# Nanobody variants against a bacterial 2-deoxyglucose-6-phosphate phosphatase

The nanobody covers a patch of bacterial 2-deoxyglucose-6-phosphate phosphatase made of an alanine-rich helix, the loop that follows it, and the ends of neighbouring strands. Small side chains leave parts of the backbone accessible, and charged residues lie around the edge. Every structure and every effect on binding described here is predicted by computation, not measured.

Target sequence: MIKNVIFDMDGVLVDSEDAITLAALEALHGFGVDARYEDFKQFTGMGEDMFVGGVARLHGHEFLTQMKDKAYEIYVSKADERVRVFPHAKRVLSSLASHGYGLALASAADAVKVKANIACIGVQEDIFAALVTGSDVERKKPDPEIFLAAAAKAGFDPCVCAVVEDAVSGVMAAKAAGMRCVAVTTSFSARQLEEAGADRVIDGIGRLEETLKELDACEH

Starting nanobody: QLQLVESGGGLVQPGGSLRLSCAASGFTVNDYAMAWVRQPHGKGLEYIATIIRGIDYAWYSDSVKGRFTISRDNAKNTLYLQMNSLKPEDTAMYYCARLAQGAVRPTIDYKGQGTQVTVSS

Folding the sequences together gives this model.
Amino acid sequence: MIKNVIFDMDGVLVDSEDAITLAALEALHGFGVDARYEDFKQFTGMGEDMFVGGVARLHGHEFLTQMKDKAYEIYVSKADERVRVFPHAKRVLSSLASHGYGLALASAADAVKVKANIACIGVQEDIFAALVTGSDVERKKPDPEIFLAAAAKAGFDPCVCAVVEDAVSGVMAAKAAGMRCVAVTTSFSARQLEEAGADRVIDGIGRLEETLKELDACEH
Amino acid sequence: QLQLVESGGGLVQPGGSLRLSCAASGFTVNDYAMAWVRQPHGKGLEYIATIIRGIDYAWYSDSVKGRFTISRDNAKNTLYLQMNSLKPEDTAMYYCARLAQGAVRPTIDYKGQGTQVTVSS
Repeated sequence: MIKNVIFDMDGVLVDSEDAITLAALEALHGFGVDARYEDFKQFTGMGEDMFVGGVARLHGHEFLTQMKDKAYEIYVSKADERVRVFPHAKRVLSSLASHGYGLALASAADAVKVKANIACIGVQEDIFAALVTGSDVERKKPDPEIFLAAAAKAGFDPCVCAVVEDAVSGVMAAKAAGMRCVAVTTSFSARQLEEAGADRVIDGIGRLEETLKELDACEH
Repeated sequence: QLQLVESGGGLVQPGGSLRLSCAASGFTVNDYAMAWVRQPHGKGLEYIATIIRGIDYAWYSDSVKGRFTISRDNAKNTLYLQMNSLKPEDTAMYYCARLAQGAVRPTIDYKGQGTQVTVSS
């Protein structure tokens, strides 16, 4: 019986790609780097140091930690207008919590971005028993570390956990962690997510709670 | 009869090491998430390390990460805490705890009587 839910952030609860790209672009312009929006595409998913620093180096500048700090400052200041919260995100988190599910968040992003995104969703950070960010783990998806870290910090047992993910590597990480996985089709096709091992695939988190109940019913 | 018995505490100088043991009876340690919690004198309980049921993955609080290691020996049904680079602020009563399954937050379901660790120069 599923009792605990571990959420990925990006692609599941929020779409922050445009927001972080604009913030990084504006930060680099402030350091005299003549970066272009399209330069960031090749560094997507490689971590914020590489996202900001890679573009800076592409234009002949050394990466400075202050560039990333400035990008985060801009991200946070503009998050209310730029971060897209997926439909139902606040309602689903609140409903699951009120119905007795233990919740955790596992995001590869840095803590400052994760906290800004939680604020955009409009829930209190303490709705989550554990919040795991990129700096808390050494190994990246499809390694299960980030989900095991969330479970360990929250005191959850993997056998009663469901992970909510949007990416093939995240589905693989959830299954390697010994957890169930509900995947959403915001980034990959249903077929790709099913082939990666997702236990259910849904179009968005609006049907999450009923999907969890369907998983429980099929397993008795 | 469920029982958790901690041992291995004592007086140690700063920078020293201790290994705590927690012998469990009445249940199989590997079937539960287990934790070490500590209580400094006059303060509340602090979770310092948690290990997942059945898997050798562990979480550590920032106060002990890199210095302490939780582990278990399934053959002896025993939980361990290896404590290195001890500091005066690590002085506390240390408890072995079994965590409740399916709780919304870390919840101690059973806790031992504790073992005192004192780090003083």

Residues are numbered sequentially along each chain, not by an antibody scheme. At the start, binder residues T50, I52, R53, Y57 and W59, in and around CDR2, face the target between E145 and P158. Binder residues A103 to P106, in CDR3, reach target N4, G100 to G102, D126 and A154. Each variant is compared with the template, meaning the best design so far.

## 1. R105->E

The R105->E variant underperforms the starting design in silico by a wide margin. Binder R105 donates a hydrogen bond to the backbone of target D126, whereas with glutamate the nanobody has no reliable placement. Glutamate cannot donate that bond and would bring negative charge near an aspartate, either of which could explain the loss.

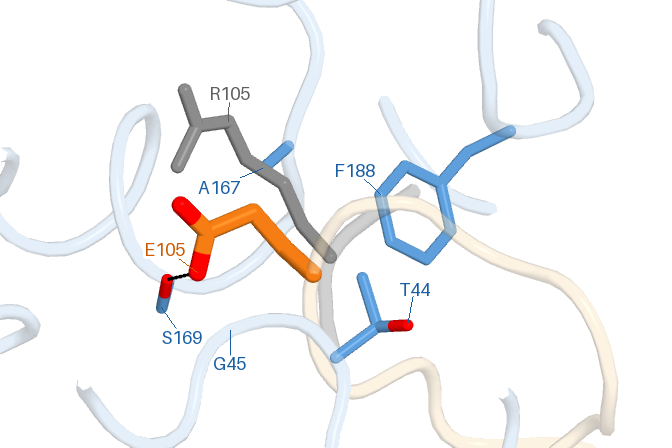
R105->E, with the old binder overlaid on the new pose, the old side chain in gray, the new one in orange, and target T44, G45, A167, S169 and F188 in blue. These views use one predicted model apiece and draw its polar contacts as dashes; the text goes by what most predictions agree on, which may be fewer bonds.

## 2. V104->P

V104->P is expected to enhance affinity greatly, and the variant becomes the template. The valine rests against target G100, Y101 and G102. Proline only brushes those residues, along with target N4, L103, A129 and F156. Such light contacts do not explain so large a gain. Proline restricts backbone rotation, so it may hold CDR3 in a shape that suits the site.

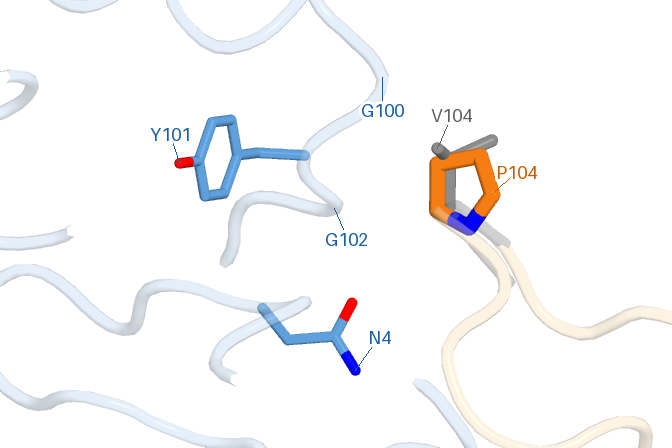
V104->P beside target N4, G100, Y101 and G102.

## 3. R53->D

With R53->D, the nanobody underperforms in silico, so arginine stays. In the current template, binder R53 forms a salt bridge with target D157. Aspartate still touches D157, but places one carboxylate close to another. Exchanging attraction for repulsion is the likely cost.

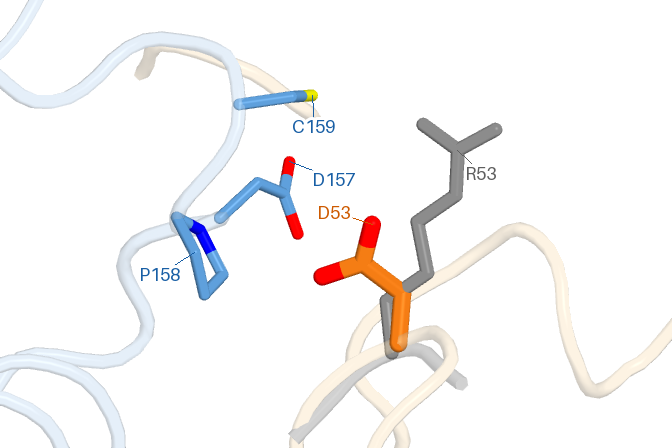
R53->D with target D157, P158 and C159.

## 4. G102->S

The binder mutation G102->S is expected to reduce affinity and is not kept. Glycine grazes target K3, N4 and V160, while serine settles against K3 alone. The firmer contact brings no net benefit, perhaps because a side chain here hinders the loop's close approach or disfavors a backbone conformation open to glycine.

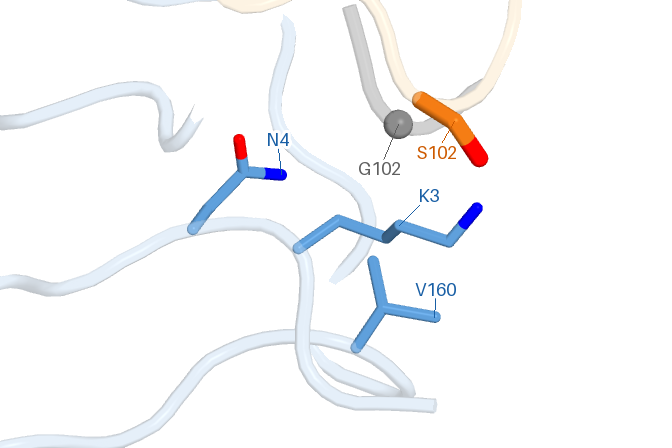
Binder G102->S near target K3, N4 and V160.

## 5. P104->N

A large reduction in affinity is predicted for P104->N. Binder P104 lightly touches a patch that includes target N4, G100 to L103, A129 and F156, and replacing it leaves the modelled complex uncertain. Asparagine is more flexible, and its amide needs hydrogen-bond partners when shielded from water. The result fits the idea that a compact, rigid residue shapes this loop, and proline remains.

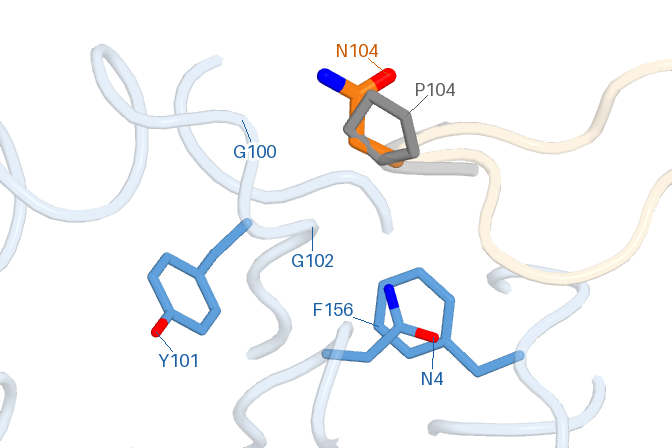
P104->N with target N4, G100, Y101, G102 and F156.

## 6. T50->D

T50->D heavily underperforms the template in silico and is set aside. Binder T50 sits against target A152 on the helix, but no dependable docking geometry emerges with aspartate. A carboxylate is costly to strip of water, and an alanine offers no compensating charge, which may account for the result.

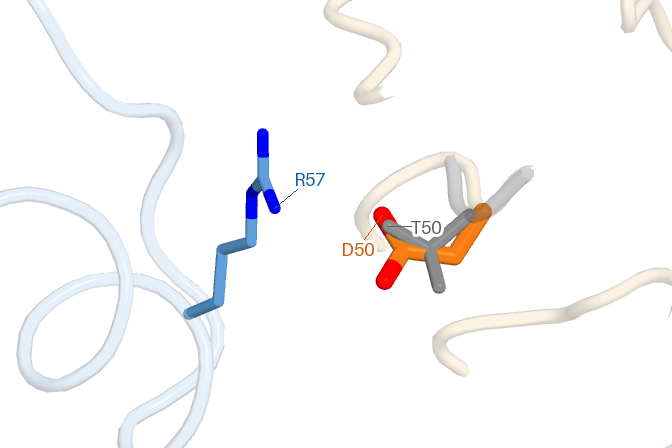
T50->D and target R57, with the old binder superimposed on the new pose.

## 7. R105->K

The mutation R105->K is expected to reduce affinity sharply. In the template, binder R105 hydrogen-bonds to the backbone of target D126 and lies against A129. Lysine loses the bond and only skims target D126, A129 and A154. Positive charge alone therefore seems insufficient, and the reach and flat hydrogen-bonding group of arginine probably matter. R105 is retained.

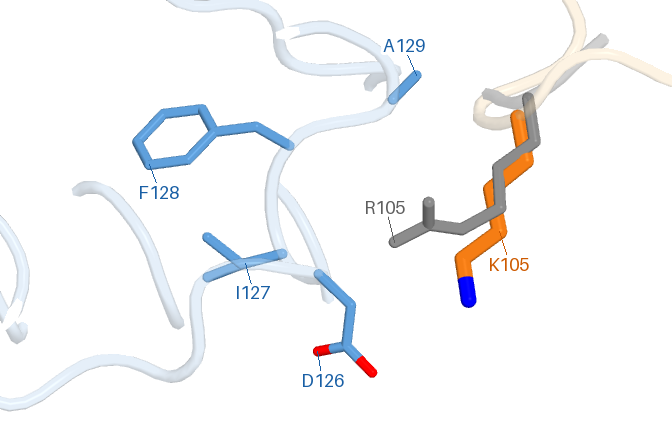
R105->K alongside target D126, I127, F128 and A129.

## 8. P106->M

P106->M outperforms the template in silico and is carried forward. The proline rests on target A154. Methionine keeps that contact, extends it to target G155, and forms a backbone-to-backbone hydrogen bond with A154. Proline has no amide hydrogen to donate, so the gain plausibly comes from freeing the binder's backbone to pair with the end of the helix, helped by the added packing.

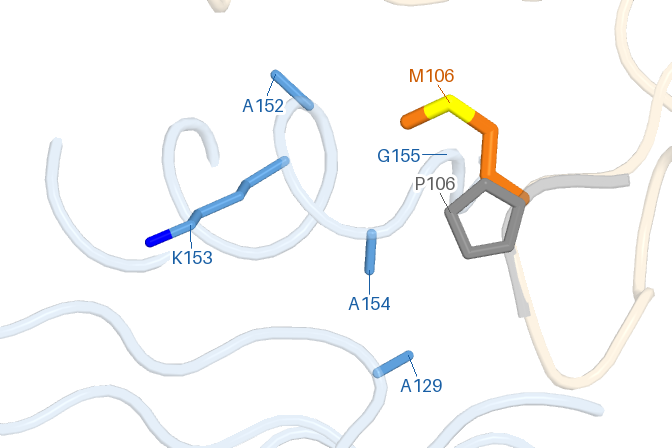
P106->M with target A129 and A152 to G155.

## 9. I52->L

Enhanced affinity is expected from I52->L, which joins P104 and M106 in the template. Binder I52 contacts target L148, A152 and P158. Leucine keeps these and also reaches target A151, while binder I55 gains contact with P158. Moving the side-chain branch one carbon outward appears to give a better fit to the nonpolar surface between helix and loop.

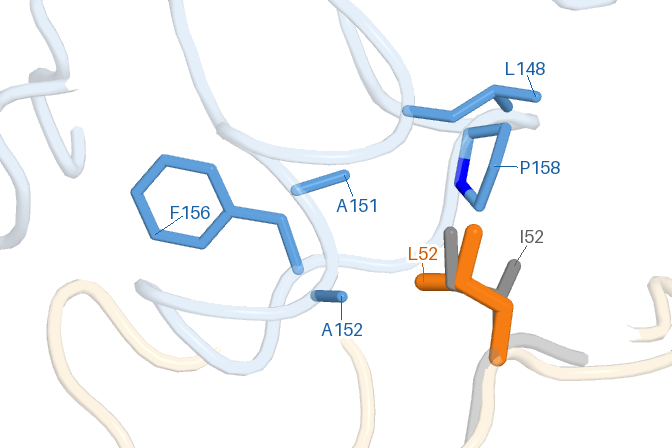
I52->L among target L148, A151, A152, F156 and P158.

## 10. T50->F

In silico, T50->F underperforms severely, and the template is unchanged. Binder T50 now hydrogen-bonds to the backbone of target A152, whereas the phenylalanine variant cannot be placed with confidence. The ring has no hydroxyl and is probably too large for the space. Together with the aspartate result, this suggests a need for a small, uncharged side chain.

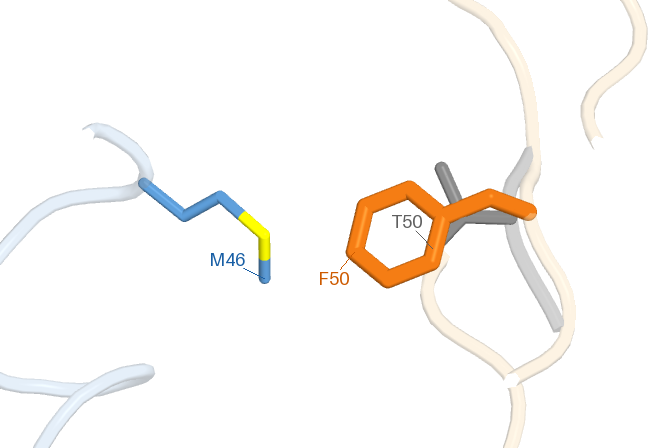
T50->F and target M46, with the old binder laid over the new pose.

## 11. M106->I

M106->I leaves predicted affinity about the same, so methionine stays in the template. Isoleucine preserves the backbone hydrogen bond with target A154 and the contact with G155, although it no longer packs against A154. This tolerance suggests that the backbone bond matters more than the exact shape of an aliphatic side chain.

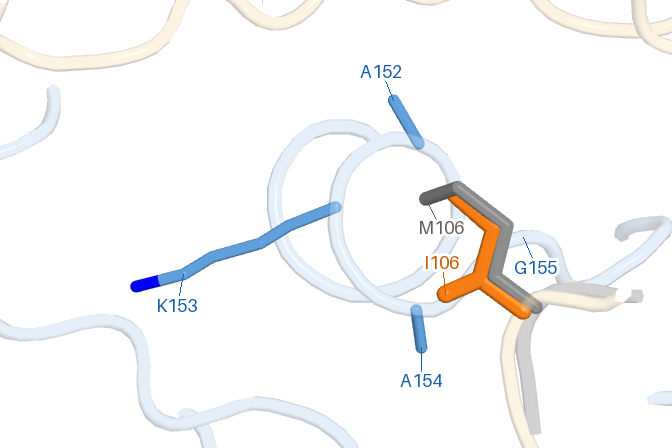
M106->I beside target A152, K153, A154 and G155.

## 12. A103->S

The A103->S mutation is expected to reduce affinity substantially and is dropped. Binder A103 makes only glancing contact with target N4 and F156, yet serine leaves the binding mode unresolved. Those contacts do not explain the size of the effect. One possibility is that the added hydroxyl enters a tight space with no hydrogen-bond partner.

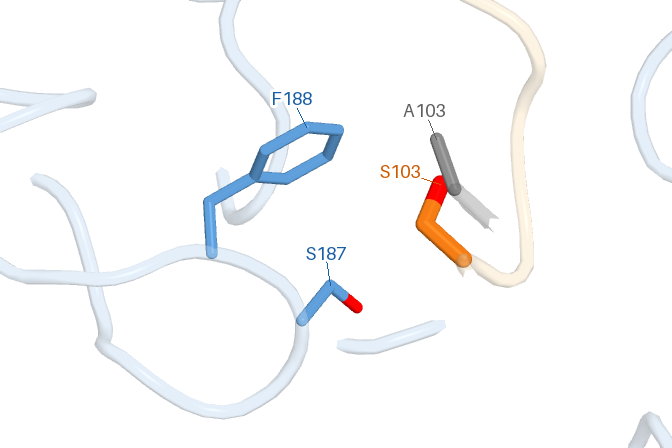
A103->S with target S187 and F188, the old binder overlaid on the new pose.

## 13. Y57->M

The variant carrying Y57->M strongly underperforms in silico. Binder Y57 lies across target E145, L148, A149 and A152 and hydrogen-bonds to E145. Methionine loses that bond and the contact with A152. Elsewhere, binder I55 leaves target P158, and a salt bridge gained between binder R53 and target D157 does not compensate. Tyrosine is kept, its broad ring and polar tip apparently suiting this helix face.

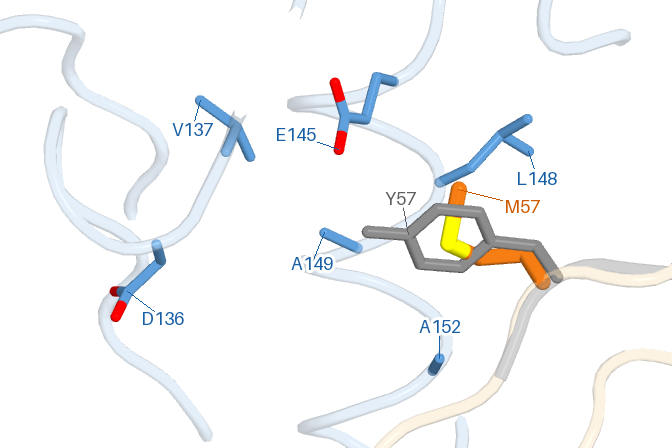
Y57->M with target D136, V137, E145, L148, A149 and A152.

## 14. R105->G

For R105->G, the prediction is a steep reduction in affinity. Glycine removes the side chain that bonds to the backbone of target D126 and covers A129, and no trustworthy arrangement of the complex results. Since glutamate, lysine and glycine all fare poorly, the retained arginine appears to be a specific anchor for CDR3.

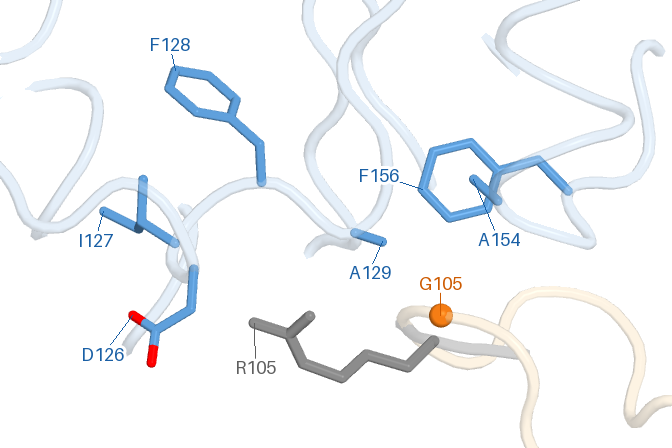
R105->G with target D126 to A129, A154 and F156.

## 15. A103->M

A103->M underperforms the template in silico by a large amount. Alanine sits lightly against target N4 and F156, while the methionine variant has no well-defined position on the target. Crowding is a reasonable guess, though the contacts cannot confirm it. Both a small polar and a long nonpolar replacement fare badly, so there may be room for little beyond the methyl group of A103, which stays.

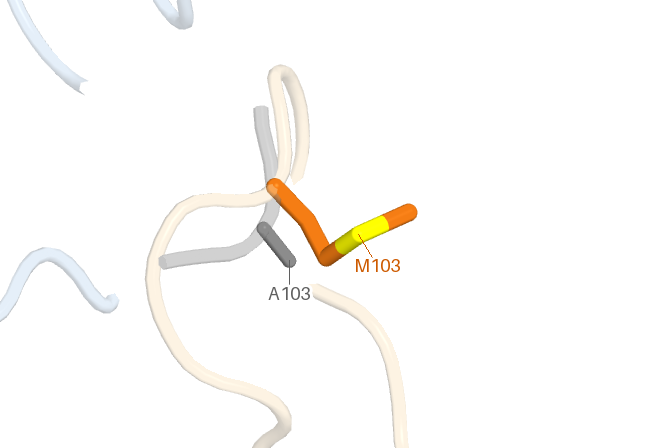
A103->M, with no target residue near enough to be drawn.

## 16. M106->F

M106->F is expected to reduce affinity greatly and is not adopted. The backbone hydrogen bond with target A154 survives, but packing against A154 and G155 disappears. Binder T50 also trades its hydrogen bond to target A152 for simple contact, and binder I55 loses target P158. The rigid ring may fit poorly where methionine and isoleucine are accommodated, shifting the nanobody enough to disturb CDR2.

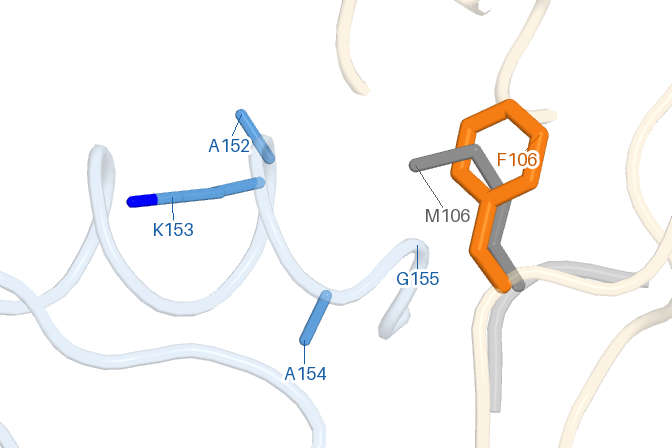
M106->F next to target A152, K153, A154 and G155.

## 17. G102->E

With G102->E, the binder underperforms markedly in silico, so glycine remains. Its faint contacts with target K3, N4, D157 and V160 give way to glutamate packing against K3 and V160, with no salt bridge to the lysine. Binder R53 gains a salt bridge with target D157, again without rescuing the variant. As with serine, a side chain probably disturbs the loop's fit, and negative charge near D157 may add to the penalty.

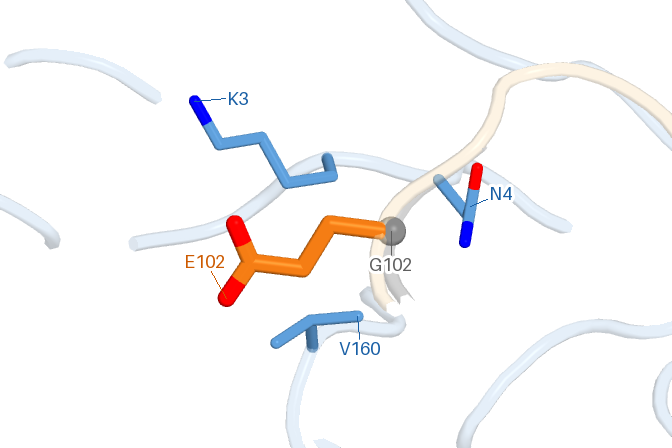
Binder G102->E with target K3, N4 and V160.

## The final design

The best design overall is variant 9, which carries I52->L/V104->P/P106->M. It far outperforms the starting nanobody in silico, and its interface is predicted with confidence.

Final sequence: QLQLVESGGGLVQPGGSLRLSCAASGFTVNDYAMAWVRQPHGKGLEYIATILRGIDYAWYSDSVKGRFTISRDNAKNTLYLQMNSLKPEDTAMYYCARLAQGAPRMTIDYKGQGTQVTVSS

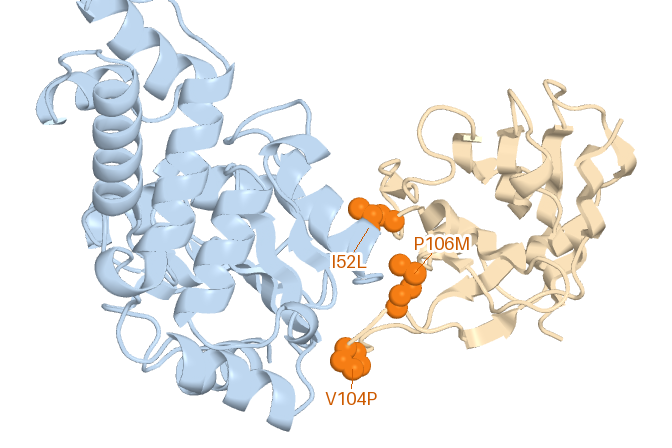
The whole final complex, with the target in pale blue, the binder in pale orange, and side chains that differ from the start as orange spheres.

## What this target wants from a binder

Along the target helix, the predictions favor close nonpolar packing supported by hydrogen bonds. Leucine at binder position 52 fits against target L148, A151, A152 and P158, with binder I55 and W59 covering adjacent surface, although neither of those is varied here. Tyrosine at binder position 57 spans the helix and bonds to target E145, and a small, neutral threonine at 50 bonds to the backbone of target A152. Beside target D157, arginine is preferred to aspartate at binder position 53.

In CDR3, the predictions favor glycine at 102, alanine at 103 and proline at 104, a compact stretch that touches the target lightly and probably sets the loop's shape. The next residues engage the target's backbone: arginine at binder position 105 bonds to D126, and methionine or isoleucine at 106 pairs its own backbone with A154.

The binder substitutions that the predictions disfavor are larger side chains at 102 and 103, asparagine at 104, aspartate at 50 or 53, phenylalanine at 50 or 106, methionine in place of Y57, and every tested replacement of R105, including lysine.